# Fitting a helical minibinder to an HMA domain

A phenylalanine on a β-strand, the only aromatic side chain in the site, is the landmark of this target, an HMA domain-containing protein from Actinomycetes. Around it lie a glycine-rich loop, several threonines and a proline-rich stretch. The binder is a 72-residue helical miniprotein.

Target sequence: MRQLNLFVGGMGCRGCVREVTALLRDVPGVETVSADTARSVIRLSGTMQPDSVIAAFNGSTFTPTLLPPTLESDAAEHDRGATTE

Starting binder: SESIEDLIEDIKDLAKEVEDPNMRKGAKQFIDDRLEMVRQGADREEIRENLRGFLSILRYYLRENRRRRRRQ

Predicted starting complex, target first:
Amino acid sequence: MRQLNLFVGGMGCRGCVREVTALLRDVPGVETVSADTARSVIRLSGTMQPDSVIAAFNGSTFTPTLLPPTLESDAAEHDRGATTE
Amino acid sequence: SESIEDLIEDIKDLAKEVEDPNMRKGAKQFIDDRLEMVRQGADREEIRENLRGFLSILRYYLRENRRRRRRQ
């Protein structure tokens, strides 16, 4: 199981979050697609390959960039370590 | 409160630190799309929230890049 975060340039006036979401759901191995419209970020989970995710945008006007993994679950892990403070 | 123009200038300032050309192109596209929303008369509070959200993404992205640069 893999999680990917994408910033997608061009997902505004021209593009539709629904269009990007549908495009990504066709990528082999994608199980969930969640959109954060305010940030122009798409969060994916599944067994998909990152290269396949990027390739799904070929021929589109969207500009995808893989973001570093979030560390929000590290807040829970940090909570385990923070008790030493 | 914060104007749309102020938020866009903040984004432009942070984007100067981005070395990845794709990320810079995407940031320009993001800004241009929000300016088009202004021209179309979209809700200004929604546009400001979008810009603030992107600022958060840029700060996170640059913080992680700074961590990588320390390894070099």

All structures and binding effects here come from computer modelling, and none is measured. Each variant is compared with the baseline, the best design up to that point. Every substitution is in the binder.

## Helix 1 and the face over the strands

The first variant is K16R, on helix 1, where Lys16 has no steady contact with the target. It likely leaves complex formation about the same. Arg16 keeps the positive charge and also stays clear of the target. Binder Tyr61 gains a contact with target Pro68, to no evident benefit, and the baseline stays.

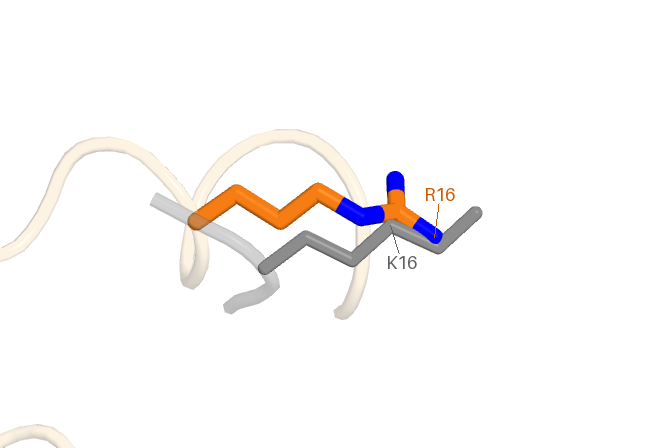
K16R, with no target residue near enough to draw; close-ups show the old side chain in gray, the new one in orange and target residues in blue. The close-ups each come from a single predicted structure, whose polar contacts are dashed; the text follows the consensus of the predictions, so the two can differ.

Next, F30W comes with E64D. Phe30, on helix 2, rests against target Phe7 and Ser40, while Glu64, on helix 3, touches target Pro68. Against the baseline, the predicted advantage lies heavily with the baseline. The variant has no reliable placement on the target. Tryptophan may be too large for the space beside Phe7, but the shorter acid at 64 could also contribute.

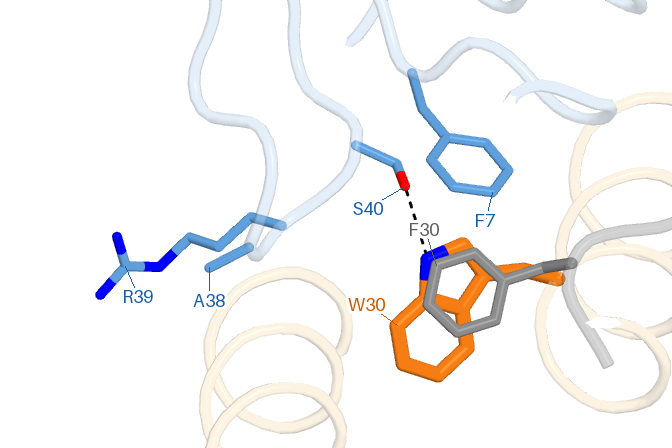
F30W beside target Phe7, Ala38, Arg39 and Ser40.

Q29L replaces a helix 2 glutamine that lies against target Gly9 and Gly10 and hydrogen-bonds to Thr63 and the Thr61 backbone. Its predicted effect is to reduce binding. Leucine merely touches Thr63, and a new contact between binder Tyr61 and target Pro68 does not compensate. Exposed backbone and a hydroxyl probably suit an amide better than a side chain that cannot hydrogen-bond.

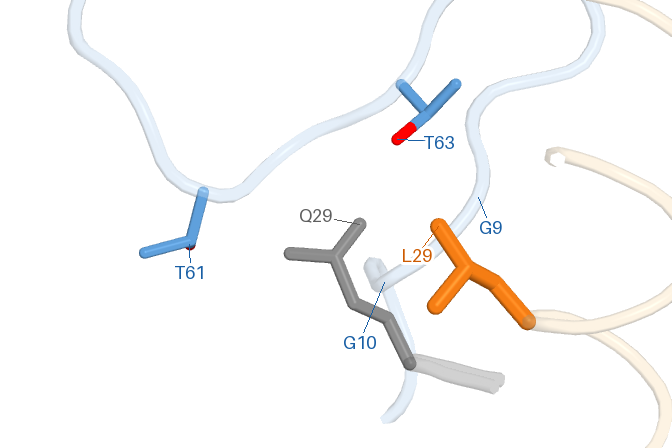
Q29L among target Gly9, Gly10, Thr61 and Thr63.

G26M is paired with Y60V. Gly26, on helix 2, grazes target Phe7, Gly9 and Thr63. Tyr60, on helix 3, leans on target Pro68 and hydrogen-bonds to the backbone of Pro68 and Pro69. The pair likely disfavors complex formation strongly, and no dependable complex emerges. Methionine may crowd a close approach, while valine lacks tyrosine's reach and hydroxyl; either could be responsible.

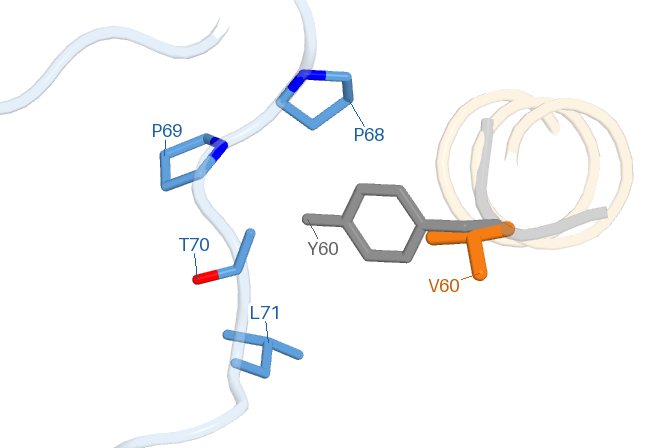
Y60V, laid onto the earlier pose, with target Pro68, Pro69, Thr70 and Leu71.

## Helix 3 and the surroundings of target Phe7

S56P alters a helix 3 serine with no lasting target contact. In predicted binding, the advantage goes to the variant, which becomes the baseline. Pro56 makes no steady contact either, so the contacts do not explain the gain. Proline lacks a backbone hydrogen-bond donor and often bends a helix, so it might adjust how helix 3 meets the target.

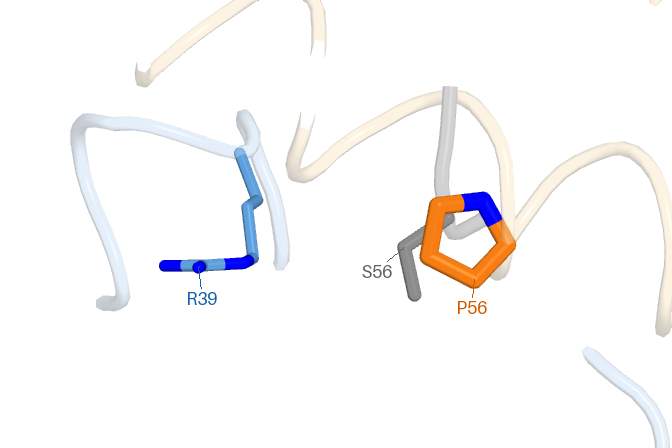
S56P near target Arg39.

F30L changes the binder ring that now touches target Phe7, Arg39 and Ser40. Modelled binding drops sharply, and the binder's position becomes uncertain. This substitution stands alone, so it shows that being hydrophobic is not enough here. A flat ring probably fills the space and meets Phe7 in a way that branched leucine cannot.

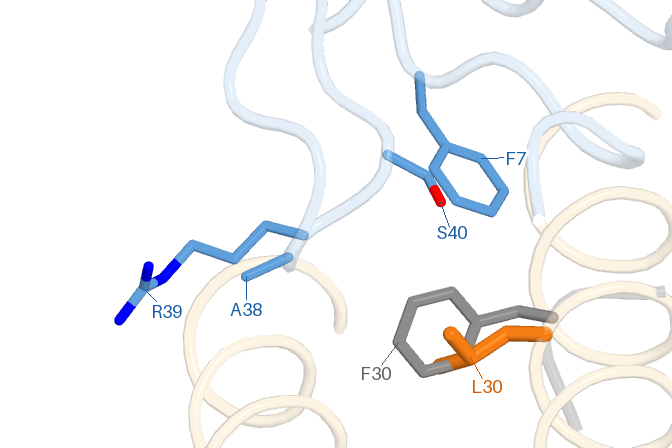
F30L, laid onto the earlier pose, with target Phe7, Ala38, Arg39 and Ser40.

M23I and A27S fall one turn apart on helix 2. Met23 lies against target Phe7 and Thr65, and Ala27 just brushes Phe7. Together they likely weigh heavily against complex formation, with no trustworthy arrangement found. Isoleucine is stiffer than methionine and branches near the backbone, while serine brings a hydroxyl toward a nonpolar ring. Their effects cannot be separated.

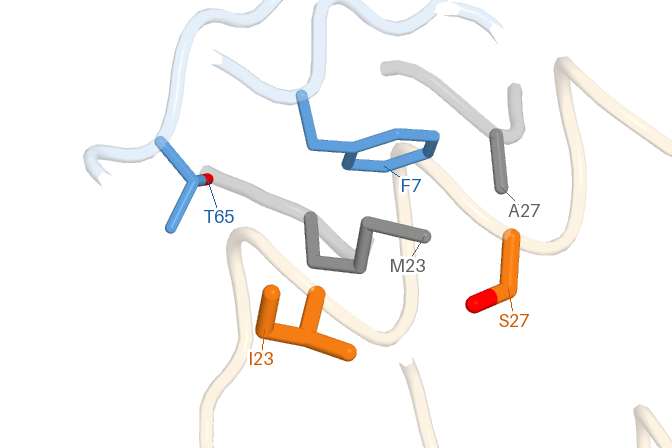
M23I and A27S beside target Phe7 and Thr65.

Now F30Q joins Y60F. Phe30 contacts target Phe7, Arg39 and Ser40; Tyr60 lies along target Pro68, Pro69 and Thr70, hydrogen-bonding to the backbone of the last two. The predicted comparison favors the baseline by a wide margin. The binder docks differently: Gln30 touches Phe7 and Thr63 and hydrogen-bonds to Thr65 and the Thr63 backbone, while Phe60 only skims Thr70. The new hydrogen bonds apparently cannot make up for losing a ring at one position and a hydroxyl at the other.

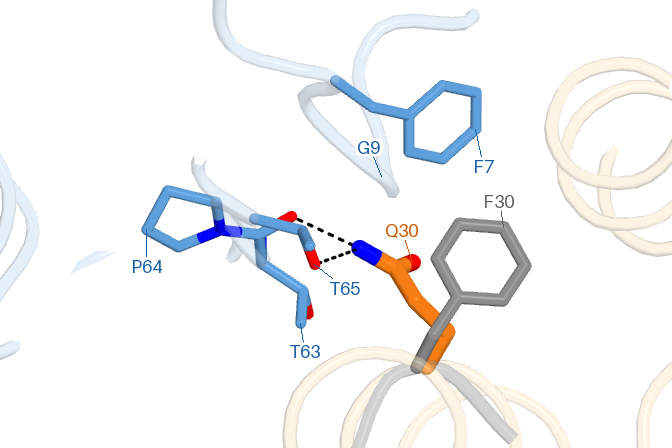
F30Q, with the old binder laid onto the new pose, near target Phe7, Gly9, Thr63, Pro64 and Thr65.

## Helix 2 and the binder's outer surface

K16R returns, accompanied by K28R on helix 2. Neither lysine has a steady target contact. The pair is predicted to boost binding and is carried forward. Neither arginine engages the target, but binder Arg34 now hydrogen-bonds to the target's Thr37 backbone, and binder Met37 meets target Gly12. The benefit may therefore be indirect. The earlier tie for K16R hints at K28R or the combination, although that comparison used a different baseline.

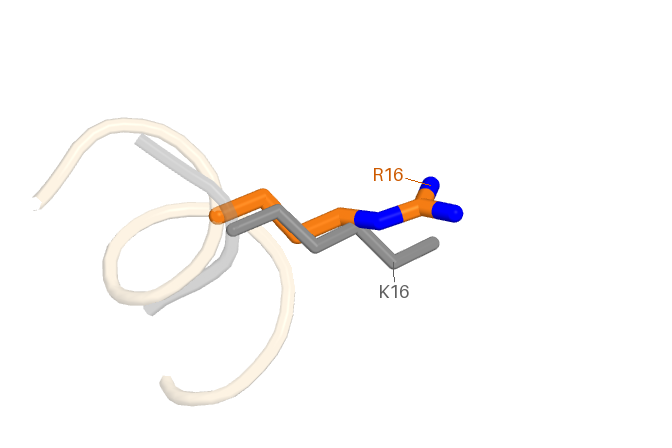
K16R, with no target residue within drawing range.

M23R and G26Q replace the methionine against target Phe7 and Thr65 and the glycine that skims Phe7, Gly9 and Thr63. They likely disfavor complex formation severely, leaving no credible docking. Arginine puts a charge at a packing position, and glutamine adds bulk where there seems to be little room. This fits the earlier losses involving these positions, though neither is ever changed alone.

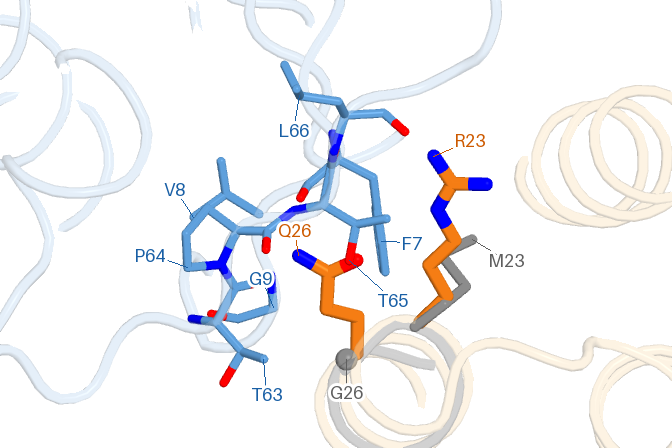
G26Q and M23R, laid onto the earlier pose, with target Phe7, Val8, Gly9, Thr63, Pro64, Thr65 and Leu66.

E9R and E36R reverse two charges, on helices 1 and 2, where neither glutamate holds a target contact. The modelled advantage belongs to the variant, the new baseline. Neither arginine forms a steady contact in this model. The target has somewhat more acidic than basic residues, so a more positive binder may suit it, but the contacts offer no explanation.

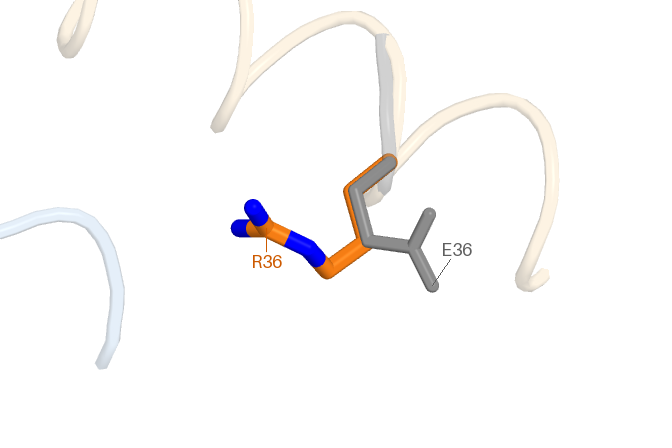
E36R, with no target residue close enough to show.

E2P, in the loop at the binder's start, is combined with N65E on helix 3. Neither original residue steadily touches the target. The expected effect is to strengthen binding, and both are kept. The new residues also lack steady contacts, leaving the cause unclear. Proline can help start a helix and glutamate generally suits helices better than asparagine, so a steadier fold is one possibility.

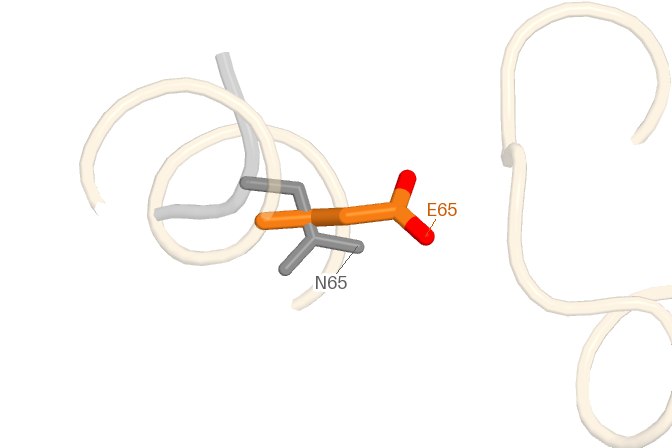
N65E, with no target residue near enough to appear.

## The flanks around target Thr37 and Leu67

Q29N is made with I57K. Gln29 touches target Gly9 and Gly10 and hydrogen-bonds to Thr63; Ile57, on helix 3, sits against target Arg39 and Leu67. Complex formation likely suffers greatly, and the model finds no convincing placement. Asparagine keeps the amide but may fall short of its partner. Lysine brings a positive charge toward an arginine and a nonpolar leucine. Either could account for the loss.

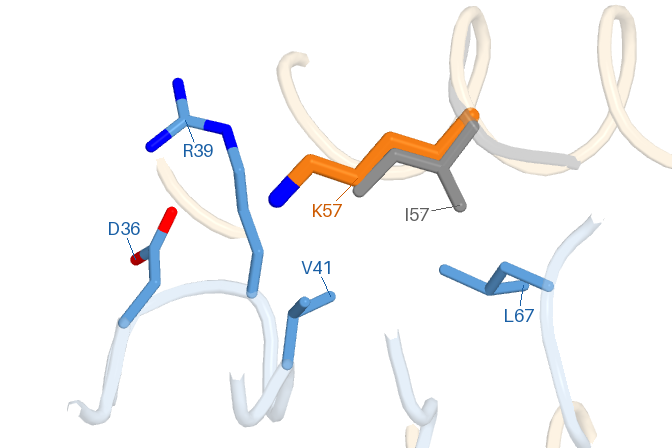
I57K, laid onto the earlier pose, with target Asp36, Arg39, Val41 and Leu67.

R34E replaces the helix 2 arginine that hydrogen-bonds to the backbone of target Thr37 and Ala38. In predicted binding, the baseline comes out ahead. Glu34 has no steady contact, and binder Phe30 and Met37 lose touch with target Arg39 and Gly12, respectively. A new hydrogen bond from the binder's Met23 backbone to target Thr65 does not offset this. Arginine can donate hydrogen bonds to backbone carbonyls and glutamate cannot, which plausibly loosens this edge.

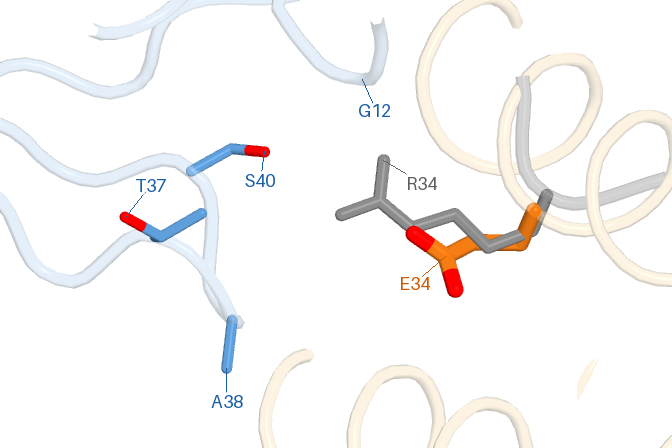
R34E near target Gly12, Thr37, Ala38 and Ser40.

I57A and E64A shorten two helix 3 side chains. Ile57 contacts target Arg39 and Leu67, while Glu64 touches target Pro68 and sits near the like charge of Asp74. The computed effect is a large reduction in binding. Ala57 only grazes Leu67 and Pro68, and Ala64 has no steady contact. Lost packing seems to outweigh any relief of repulsion, though each position's share is unknown.

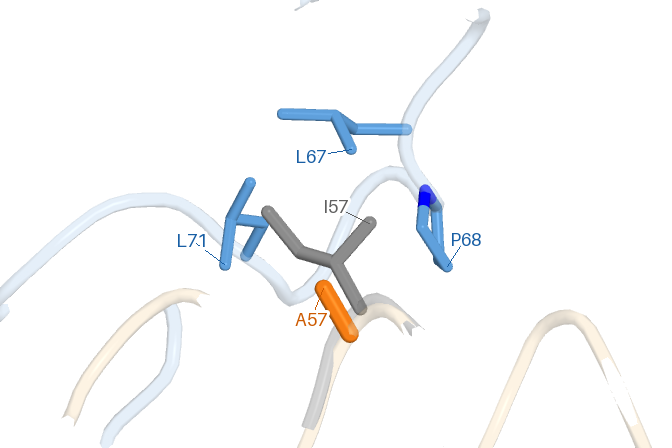
I57A, with the old binder laid onto the new pose, near target Leu67, Pro68 and Leu71.

E5A is paired with R34Q. Glu5, on helix 1, has no regular target contact, whereas Arg34 bonds to the backbone of target Thr37 and Ala38. The pair likely disfavors complex formation. Neither new residue holds a contact, and binder Met37 again loses target Gly12. E5A may contribute, but the resemblance to R34E suggests that this edge needs arginine's reach or charge, which neutral glutamine does not supply.

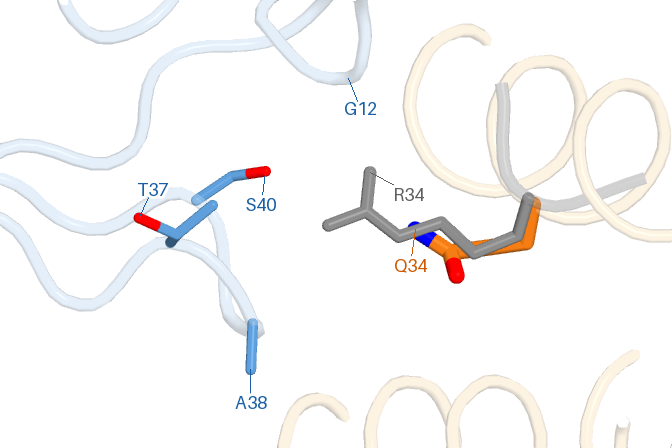
R34Q beside target Gly12, Thr37, Ala38 and Ser40.

## The whole interface

The best design overall carries E2P, E9R, K16R, K28R, E36R, S56P and N65E. Its predicted binding is far better than that of the start, and its interface is modelled with confidence.

Final binder: SPSIEDLIRDIKDLAREVEDPNMRKGARQFIDDRLRMVRQGADREEIRENLRGFLPILRYYLREERRRRRRQ

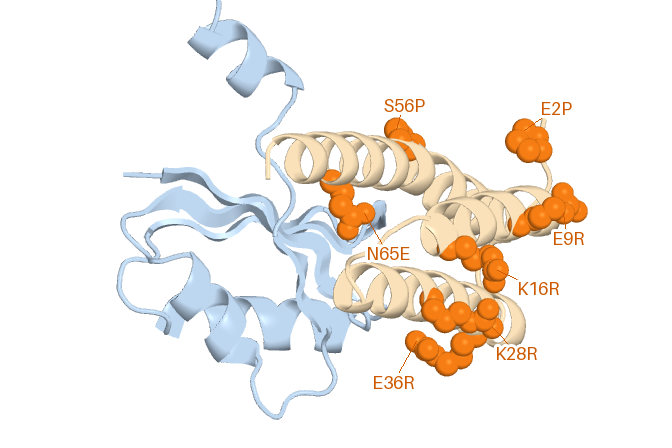
The final complex, with the target in pale blue, the binder in pale orange and side chains that differ from the start as orange spheres.

All the retained substitutions lie at positions that had no steady target contact when changed. In the final model, binder Arg36 does hydrogen-bond to the target's Gly12 backbone, a contact not seen when it was introduced.

The predictions favor a binder that surrounds target Phe7 with nonpolar side chains: Phe30, Met23 and the untested Phe54, with small residues at 26 and 27. At the edges they favor long hydrogen-bond donors, with Gln29 reaching target Thr63 and Arg34 reaching the backbone of Thr37 and Ala38. On helix 3, they favor a substantial hydrophobic residue at 57 against target Leu67, and Tyr60 and Glu64 along the proline-rich stretch. Single substitutions support Gln29, Phe30 and Arg34; the other tested preferences rest on pairs.

The models argue against replacing the ring at 30, adding bulk at 26, putting charges at 23 or 57, and removing the donors at 29, 34 or 60. They favor keeping these contacts intact and exploring the positions around them.